# Side-chain preferences at the interface between a minibinder and a phasin

A tryptophan, the only one in the target sequence, marks the binding site on this bacterial phasin family protein. It lies on a helical surface with phenylalanines, aliphatic residues and a few polar side chains, against which a three-helix minibinder of 66 residues is modelled.

Target sequence: MAKETNIPPFMEEGFSSFKQFKFPGADMETLLSTYQRNMELMNAAQKTTTETTQTVMDLQKQYFKSLFDQWNDEIKNSFSKAPADQRTAHQAEAAKAAVDQTIKHVRDVNAIIAKSNETIIESMQKHFKESLSESPDLAKKSKDKR

Starting binder: SSREDLDALVRILRSFKSGKVDLRDPVRFGILLKQFLNDYKNGKAGDVSDDEVKEFRDLFKEVANA

Folding the sequences together gives this model.
């Protein structure tokens, strides 16, 4: 991740040379600052996506474990000495539980992805709002640059 | 066939173990697992051996407990 300064580390050697150039409608310090903020937004979005992927993977592991427990339970029930009508009732309850577990899994994954999208959208809205407030001032700053 | 279902189940487990994130595979696995389990319990999985089911169970246990 780039340093917290307004100038990325790889550009520090050339920054004083860039200050010698006057660009119409642009202030080099403001341009580099804007570049740095855009990089920070990109890194934040990447971090959110990585955390979301880890959370989804954890939910998938939990789902596979619940399916494995269900497999063991179904096998045990099939070889039990209980009467056939009791085994059939158990199978019906297990089928309902399997559907409920699948629905819960889908809902949990959807909720995590929706929260991740909301976080990214809020970051983009904040960034866009900050960029608009800087754009009206850019020409004024280049006139005051000395 | 039960052979095809078991092969798909193993493929999904290996894909998940390799770190791939597929949102549909876990649901597909659950559906196929139920179909295969019903066939196996009812003696309709004759094209797969008990050794193959044991190998599947060991892989499934590994993924479930990872």

All structures and outcomes are computed rather than measured, with the effect of each mutant inferred from how a structure prediction rates its interface.

In the starting complex, binder helix 1 and the following loop cover target Met57, Gln60 and Phe64. Helix 2 runs from target Gln60 past Trp71 to Ser78, and helix 3 lies against target Phe64, Phe68 and Trp71. Each mutant is made from and compared with the working design, the best sequence up to that point.

## The loop and helix 2

Mutating binder Val21 to Phe and Pro26 to Ser improves predicted binding. In the loop, valine reaches only target Met57, whereas the larger ring also covers Val56, Gln60 and Val109. Early in helix 2, serine replaces proline's packing with hydrogen bonds to target Gln60 and, through the backbone, Tyr63. Binder Leu23 also gains contact with target Val106 and Val109. Either wider nonpolar burial or the new hydrogen bonds could account for the gain, and both mutations enter the working design.

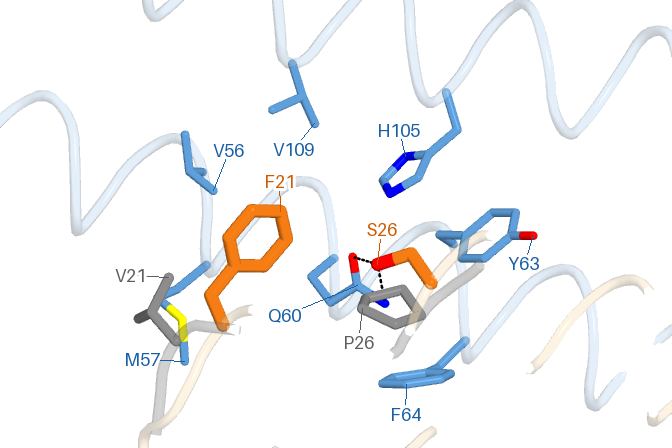
Binder Val21 to Phe and Pro26 to Ser, with old side chains in gray, new ones in orange and target residues, including Met57, Gln60, Tyr63 and Val109, in blue. Only one of the repeated predictions is pictured each time, with dashes for its possible hydrogen bonds; the text goes by what most predictions agree on, which may be fewer bonds.

The mutant with Phe21 to Met and Leu37 to Gln ranks lower. Methionine keeps target Val56 and Met57 but trades Gln60 and Val109 for Thr53. In helix 2, glutamine hydrogen bonds to the backbone of target Trp71 and gives up leucine's contact with Ile75. The salt bridge from binder Lys34 to target Glu74 is among the other losses. A polar amide may suit this largely nonpolar patch poorly, although the mutations are not separated.

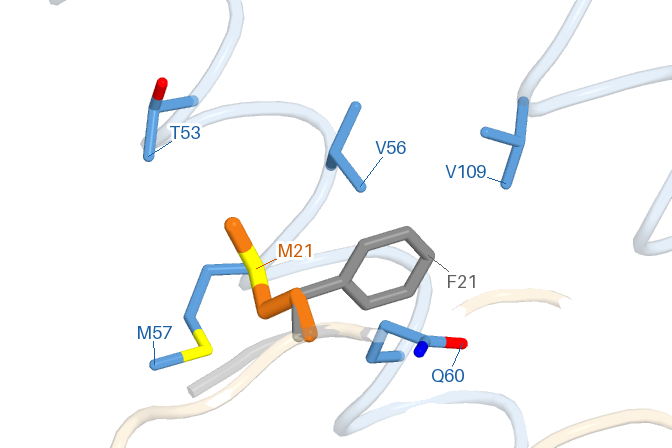
Binder Phe21 to Met beside target Thr53, Val56, Met57, Gln60 and Val109.

Leu13 to Phe with Leu37 to Tyr is predicted to destabilize the complex. In helix 1, phenylalanine simply takes over leucine's contact with target Phe64. Tyrosine retains the packing against target Trp71, Glu74 and Ile75 and adds hydrogen bonds to Ser78 and the nearby backbone, but binder Lys41 loses its salt bridge to Glu74 and its contact with Ser78. The bulkier ring may gain its interactions at this neighbor's expense.

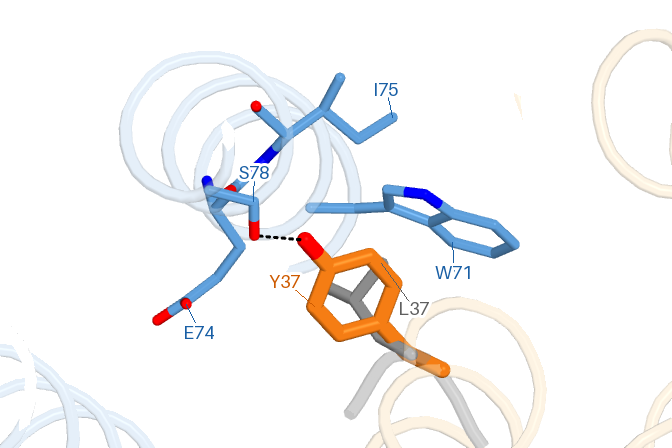
Binder Leu37 to Tyr with target Trp71, Glu74, Ile75 and Ser78.

Predicted binding is essentially unchanged by Lys34 to Ile and Lys41 to Arg, both in helix 2, so the lysines stay. Isoleucine gives up a salt bridge to target Glu74 and rests against Ala95 as well as Ala98. Arginine preserves the bridge from position 41, hydrogen bonds to target Ser78 and reaches Gln91. The gains and losses may roughly cancel.

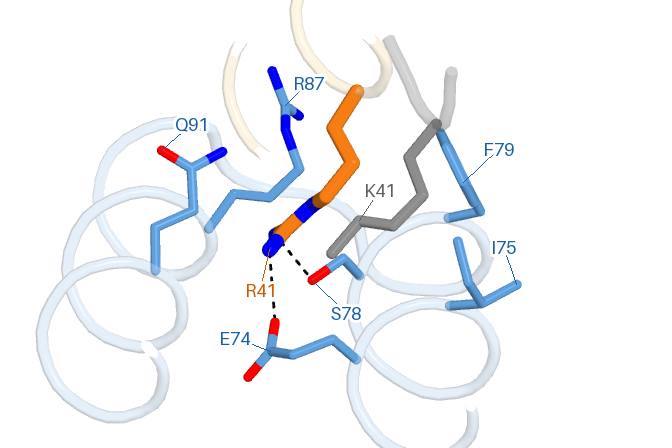
Binder Lys41 to Arg near target Glu74, Ser78 and Gln91.

## The aromatic face and the adjoining loop

With Gly19 to Ile and Phe36 to Met, the binder ranks far lower. In the working design, the loop glycine only grazes target Met57, while the helix 2 phenylalanine lies against Trp71. The mutant cannot be placed reliably, so it offers no new contacts to interpret. The loop may need glycine's conformational freedom, or the ring may support both the binder's core and the interface.

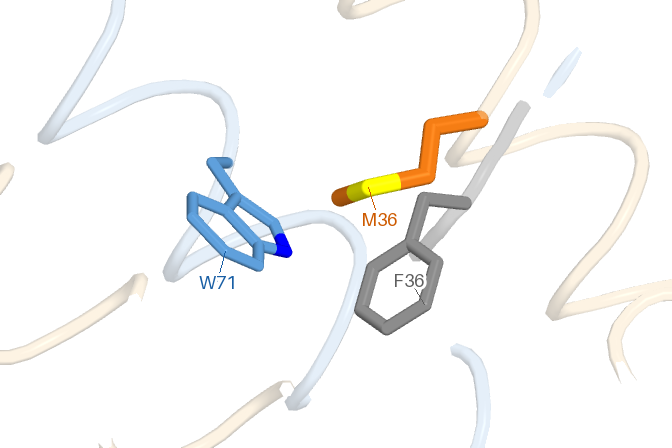
Binder Phe36 to Met and target Trp71.

Phe16 to Tyr together with Gly30 to Pro reduces predicted binding. In helix 1, tyrosine keeps most of phenylalanine's packing and adds hydrogen bonds to the backbone of target Met57 and Lys61. Proline meets target Leu67, which glycine hardly reaches, but binder Leu33 loses Leu67, and binder Phe36 and Val53 lose Trp71. Proline lacks the amide hydrogen that a helix normally uses, so distortion of helix 2 is a plausible cause.

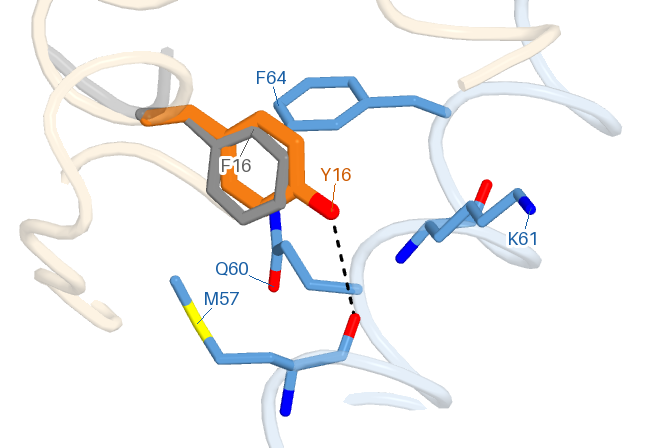
Binder Phe16 to Tyr among target Met57, Gln60, Lys61 and Phe64.

A large drop in rank follows Leu13 to His and Phe16 to Lys. Both original helix 1 residues contact target Phe64, and the ring at 16 also spans Met57, Gln60 and Lys61. No dependable binding arrangement emerges for the mutant. Burying polar or charged groups against this surface probably costs more in lost hydration than it returns.

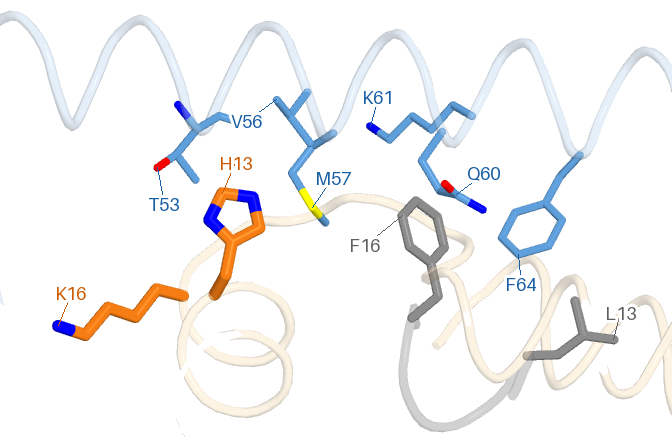
Binder Leu13 to His and Phe16 to Lys, laid onto the working design's pose near target Met57, Gln60, Lys61 and Phe64.

The mutant carrying Phe21 to Val and Lys34 to Gln ranks about level with the working design and is not kept. Valine holds target Val56, Met57 and Gln60 but falls short of Val109, while glutamine stays on Ala98 without the salt bridge to Glu74. Neither the ring at 21 nor the charge at 34 appears essential, which cautions against crediting the earlier gain to binder Phe21 alone.

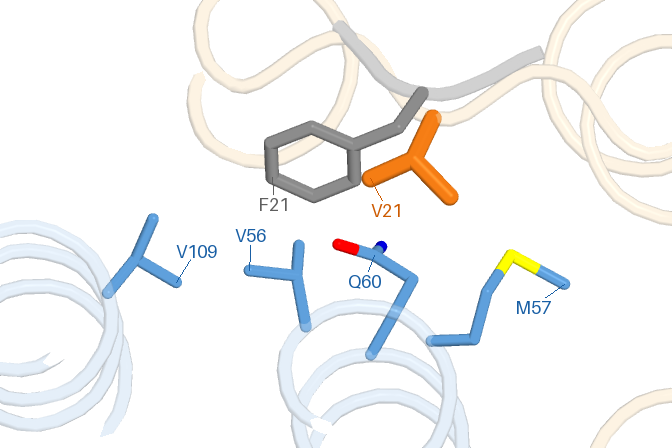
Binder Phe21 to Val beside target Val56, Met57, Gln60 and Val109.

In helix 3, Phe56 to Ile and Ala64 to Phe lower the rank. Position 56 still contacts target Trp71, and the new phenylalanine meets target Lys65 and Phe68, as alanine does. Around the tryptophan, binder Phe36 loses contact while Arg57 and Phe60 gain it. These exchanges do not clearly explain the decline.

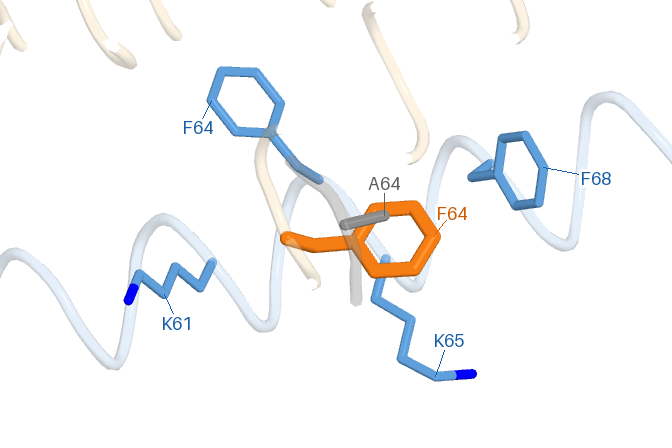
Binder Ala64 to Phe facing target Lys61, Phe64, Lys65 and Phe68.

Lys20 to Arg combined with Phe29 to Arg is predicted to destabilize the complex greatly. The loop lysine only brushes target Met57, whereas the helix 2 phenylalanine sits against target Phe64 and Leu67. The mutant's position on the target is uncertain. A charge introduced into this hydrophobic contact is a likelier cause than the conservative loop mutation, though neither is tested alone.

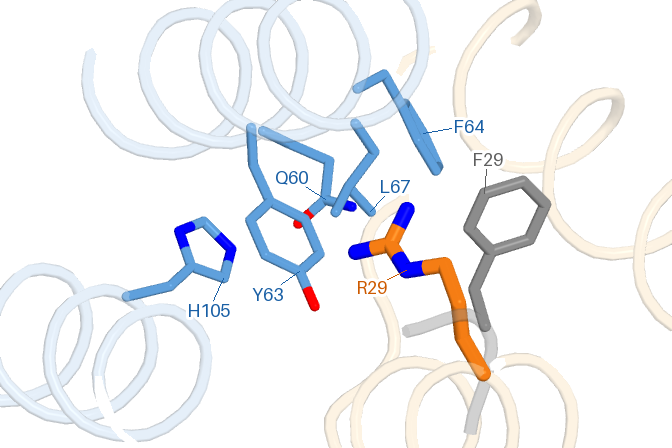
Binder Phe29 to Arg, laid onto the working design's pose near target Tyr63, Phe64 and Leu67.

Lys61 to Arg and Ala64 to Val, near the end of binder helix 3, leave predicted binding about the same and are not adopted. Arginine lies against target Phe68 just as lysine does. Valine keeps alanine's partners and adds target Phe64, so a small increase in size seems tolerated here, without evident benefit.

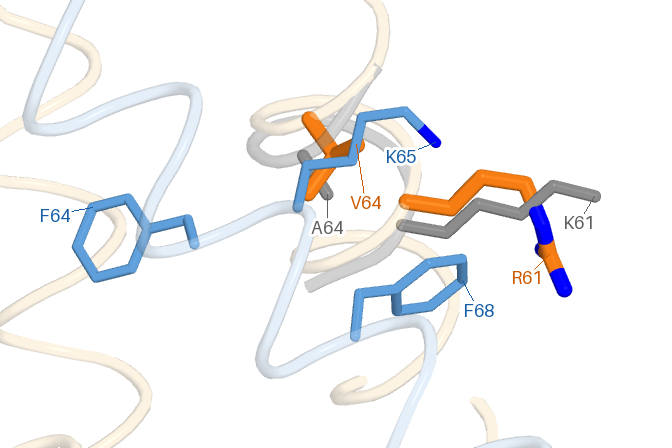
Binder Lys61 to Arg and Ala64 to Val with target Phe64, Lys65 and Phe68.

When Phe21 to Asn accompanies Lys61 to Arg in the binder, predicted binding is sharply reduced. Arginine again contacts target Phe68, but asparagine only skims Thr53 and Met57, leaving most of the ring's patch uncovered. Binder Phe16 also loses target Met57 and Lys61, and Ser26 loses its backbone hydrogen bond to Tyr63. Because the arginine is tolerated in the preceding mutant, the small polar residue at 21 is the probable cause.

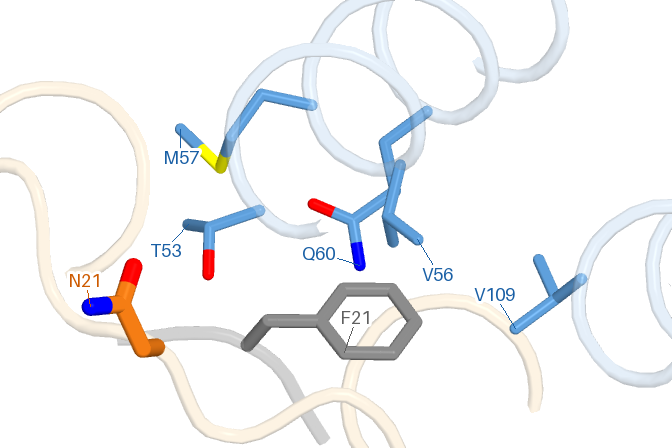
Binder Phe21 to Asn near target Thr53, Val56, Met57 and Val109.

## Helix 2 and the flanks of the aromatic face

Pairing Lys34 to Arg with Lys61 to Arg gives a binder that ranks higher. Arg34 keeps the salt bridge to target Glu74, shifts its packing from Ala98 to Ala95 and hydrogen bonds to the backbone of Ala94. Binder position 61 remains on target Phe68. The contacts suggest that the broad guanidinium group at 34 helps by engaging separate stretches of the target, although a contribution from Arg61 is not excluded. Both mutations are carried forward.

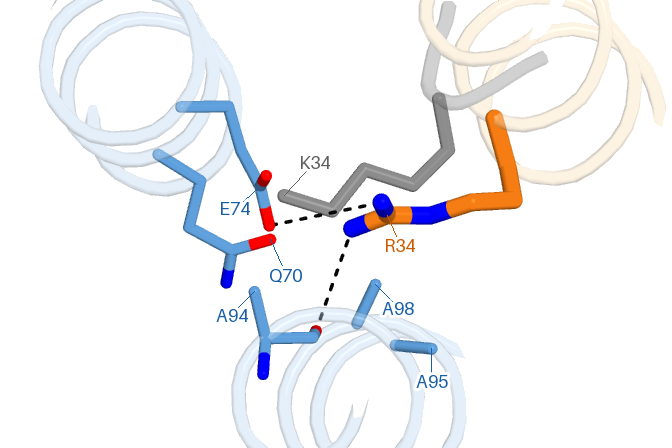
Binder Lys34 to Arg among target Gln70, Glu74, Ala94, Ala95 and Ala98.

Gly30 to Met and Lys41 to Ile are together predicted to stabilize the complex. Where glycine makes only marginal contact, methionine extends to target Ala98, Val99 and Thr102. Isoleucine stays against target Glu74 and Ser78 without lysine's salt bridge, and binder Leu33 loses Leu67. Filling the space at 30 with a nonpolar, helix-favoring residue may outweigh those losses. The working design takes both mutations.

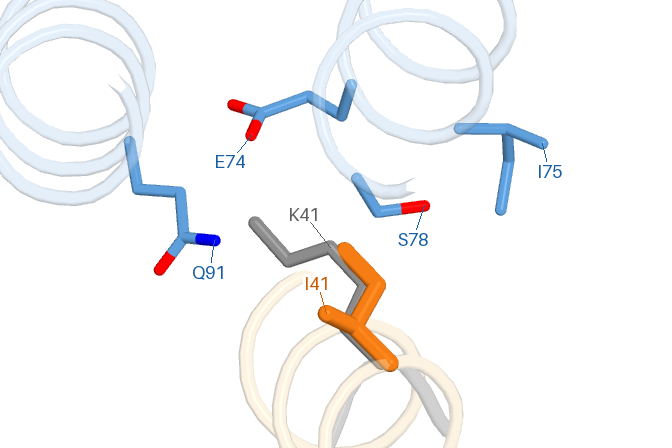
Binder Lys41 to Ile beside target Glu74, Ile75, Ser78 and Gln91.

The rank hardly moves with Phe16 to Val and Met30 to Leu, and neither is retained. Leucine covers target Ala98, Val99 and Thr102 as methionine does. Valine gives up target Met57 and Lys61 but keeps Gln60 and Phe64. Nonpolar character may matter more than exact shape at these positions.

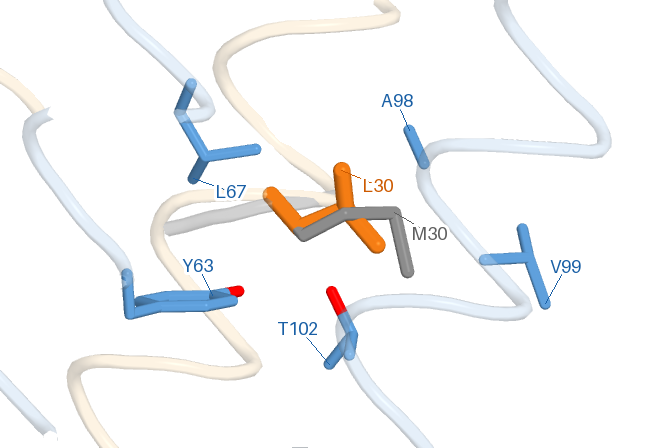
Binder Met30 to Leu with target Ala98, Val99 and Thr102.

Arg34 to Leu with Arg61 to Tyr ranks far below the working design. The binder adopts a different pose, in which leucine contacts the target's Phe18 and Phe21. Arginine's salt bridge to target Glu74 is gone, as is a hydrogen bond it makes to Gln70 in the working design. Tyrosine stays on target Phe68 and hydrogen bonds to Asp69 and Asn72. Since isoleucine and glutamine at 34 are tolerated in earlier mutants, loss of that charge alone is an incomplete explanation, and the tyrosine or the combination may drive the shift.

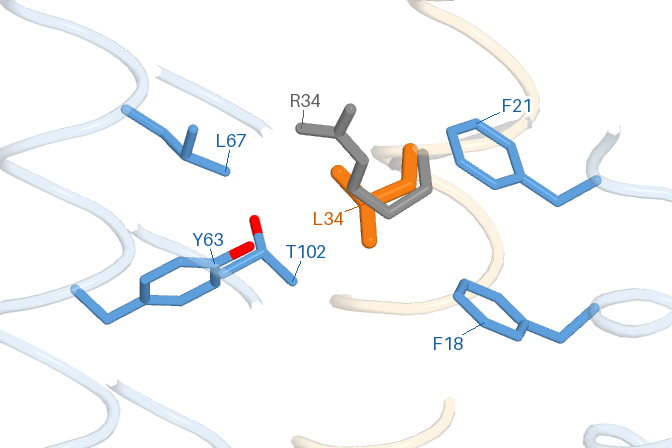
Binder Arg34 to Leu, with the old binder laid onto the new pose, near target Phe18, Phe21, Tyr63, Leu67 and Thr102.

Phe21 to Met and Ser26 to Glu leave the binder's predicted binding effectively unchanged, and the working design stands. Methionine again exchanges target Gln60 and Val109 for Thr53. Glutamate keeps a hydrogen bond to target Gln60 and reaches His105, while serine's contacts with Tyr63 disappear. The tolerance of methionine here hints that Gln37 is the greater liability in the earlier mutant containing both.

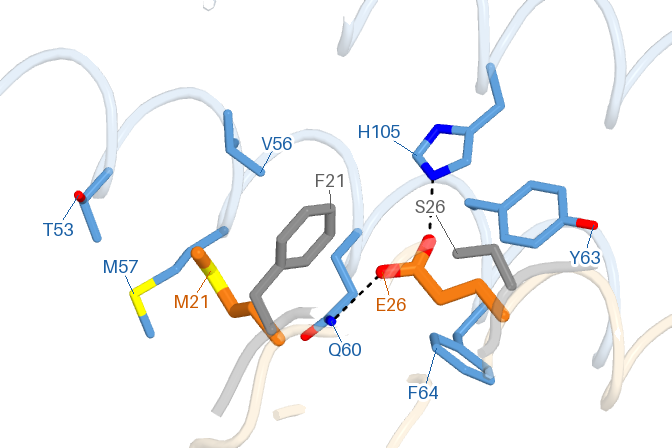
Binder Phe21 to Met and Ser26 to Glu with target Thr53, Met57, Gln60, Tyr63 and His105.

## The interface as a whole

The best design combines Val21 to Phe, Pro26 to Ser, Gly30 to Met, Lys34 to Arg, Lys41 to Ile and Lys61 to Arg. It ranks far higher than the starting binder, and its interface is predicted with confidence.

Final binder: SSREDLDALVRILRSFKSGKFDLRDSVRFMILLRQFLNDYINGKAGDVSDDEVKEFRDLFREVANA

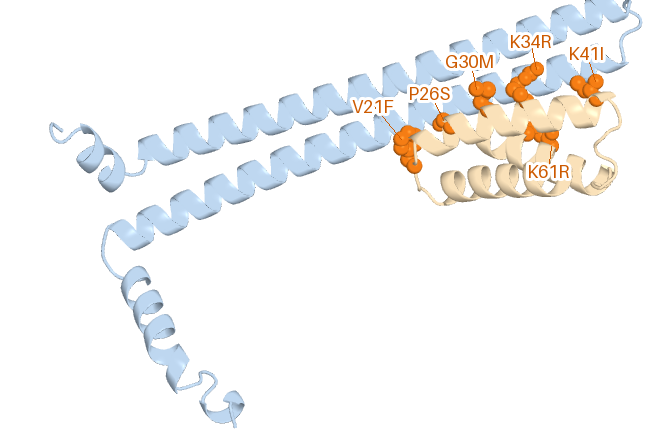
The final complex, with the target in pale blue, the binder in pale orange and side chains that differ from the start as orange spheres.

The predictions favor a continuous hydrophobic cover over target Phe64, Leu67, Phe68 and Trp71, supplied by binder Leu13, Phe16, Phe29, Leu33, Phe36, Leu37, Phe56 and Phe60. Beside it, they favor a nonpolar residue at binder position 21 (Phe, Val or Met) against target Val56 and Met57, and Met or Leu at 30 reaching Ala98, Val99 and Thr102. Polar side chains fit where they have partners: Ser or Glu at binder 26 toward target Gln60, and Arg at 34 toward Gln70 and Glu74. Binder position 41 need not be charged, and 61 accepts Lys or Arg against target Phe68.

Because the mutations come in pairs, individual preferences remain inferences. The predictions disfavor mutants that put polar or charged groups at binder positions 13, 16, 21, 29 or 37, proline within helix 2, or new aromatic bulk at 13, 37, 61 or 64. They also favor leaving binder Gly19, Phe36 and Phe56 in place. On this surface, added hydrogen bonds appear to help when the central nonpolar packing is preserved.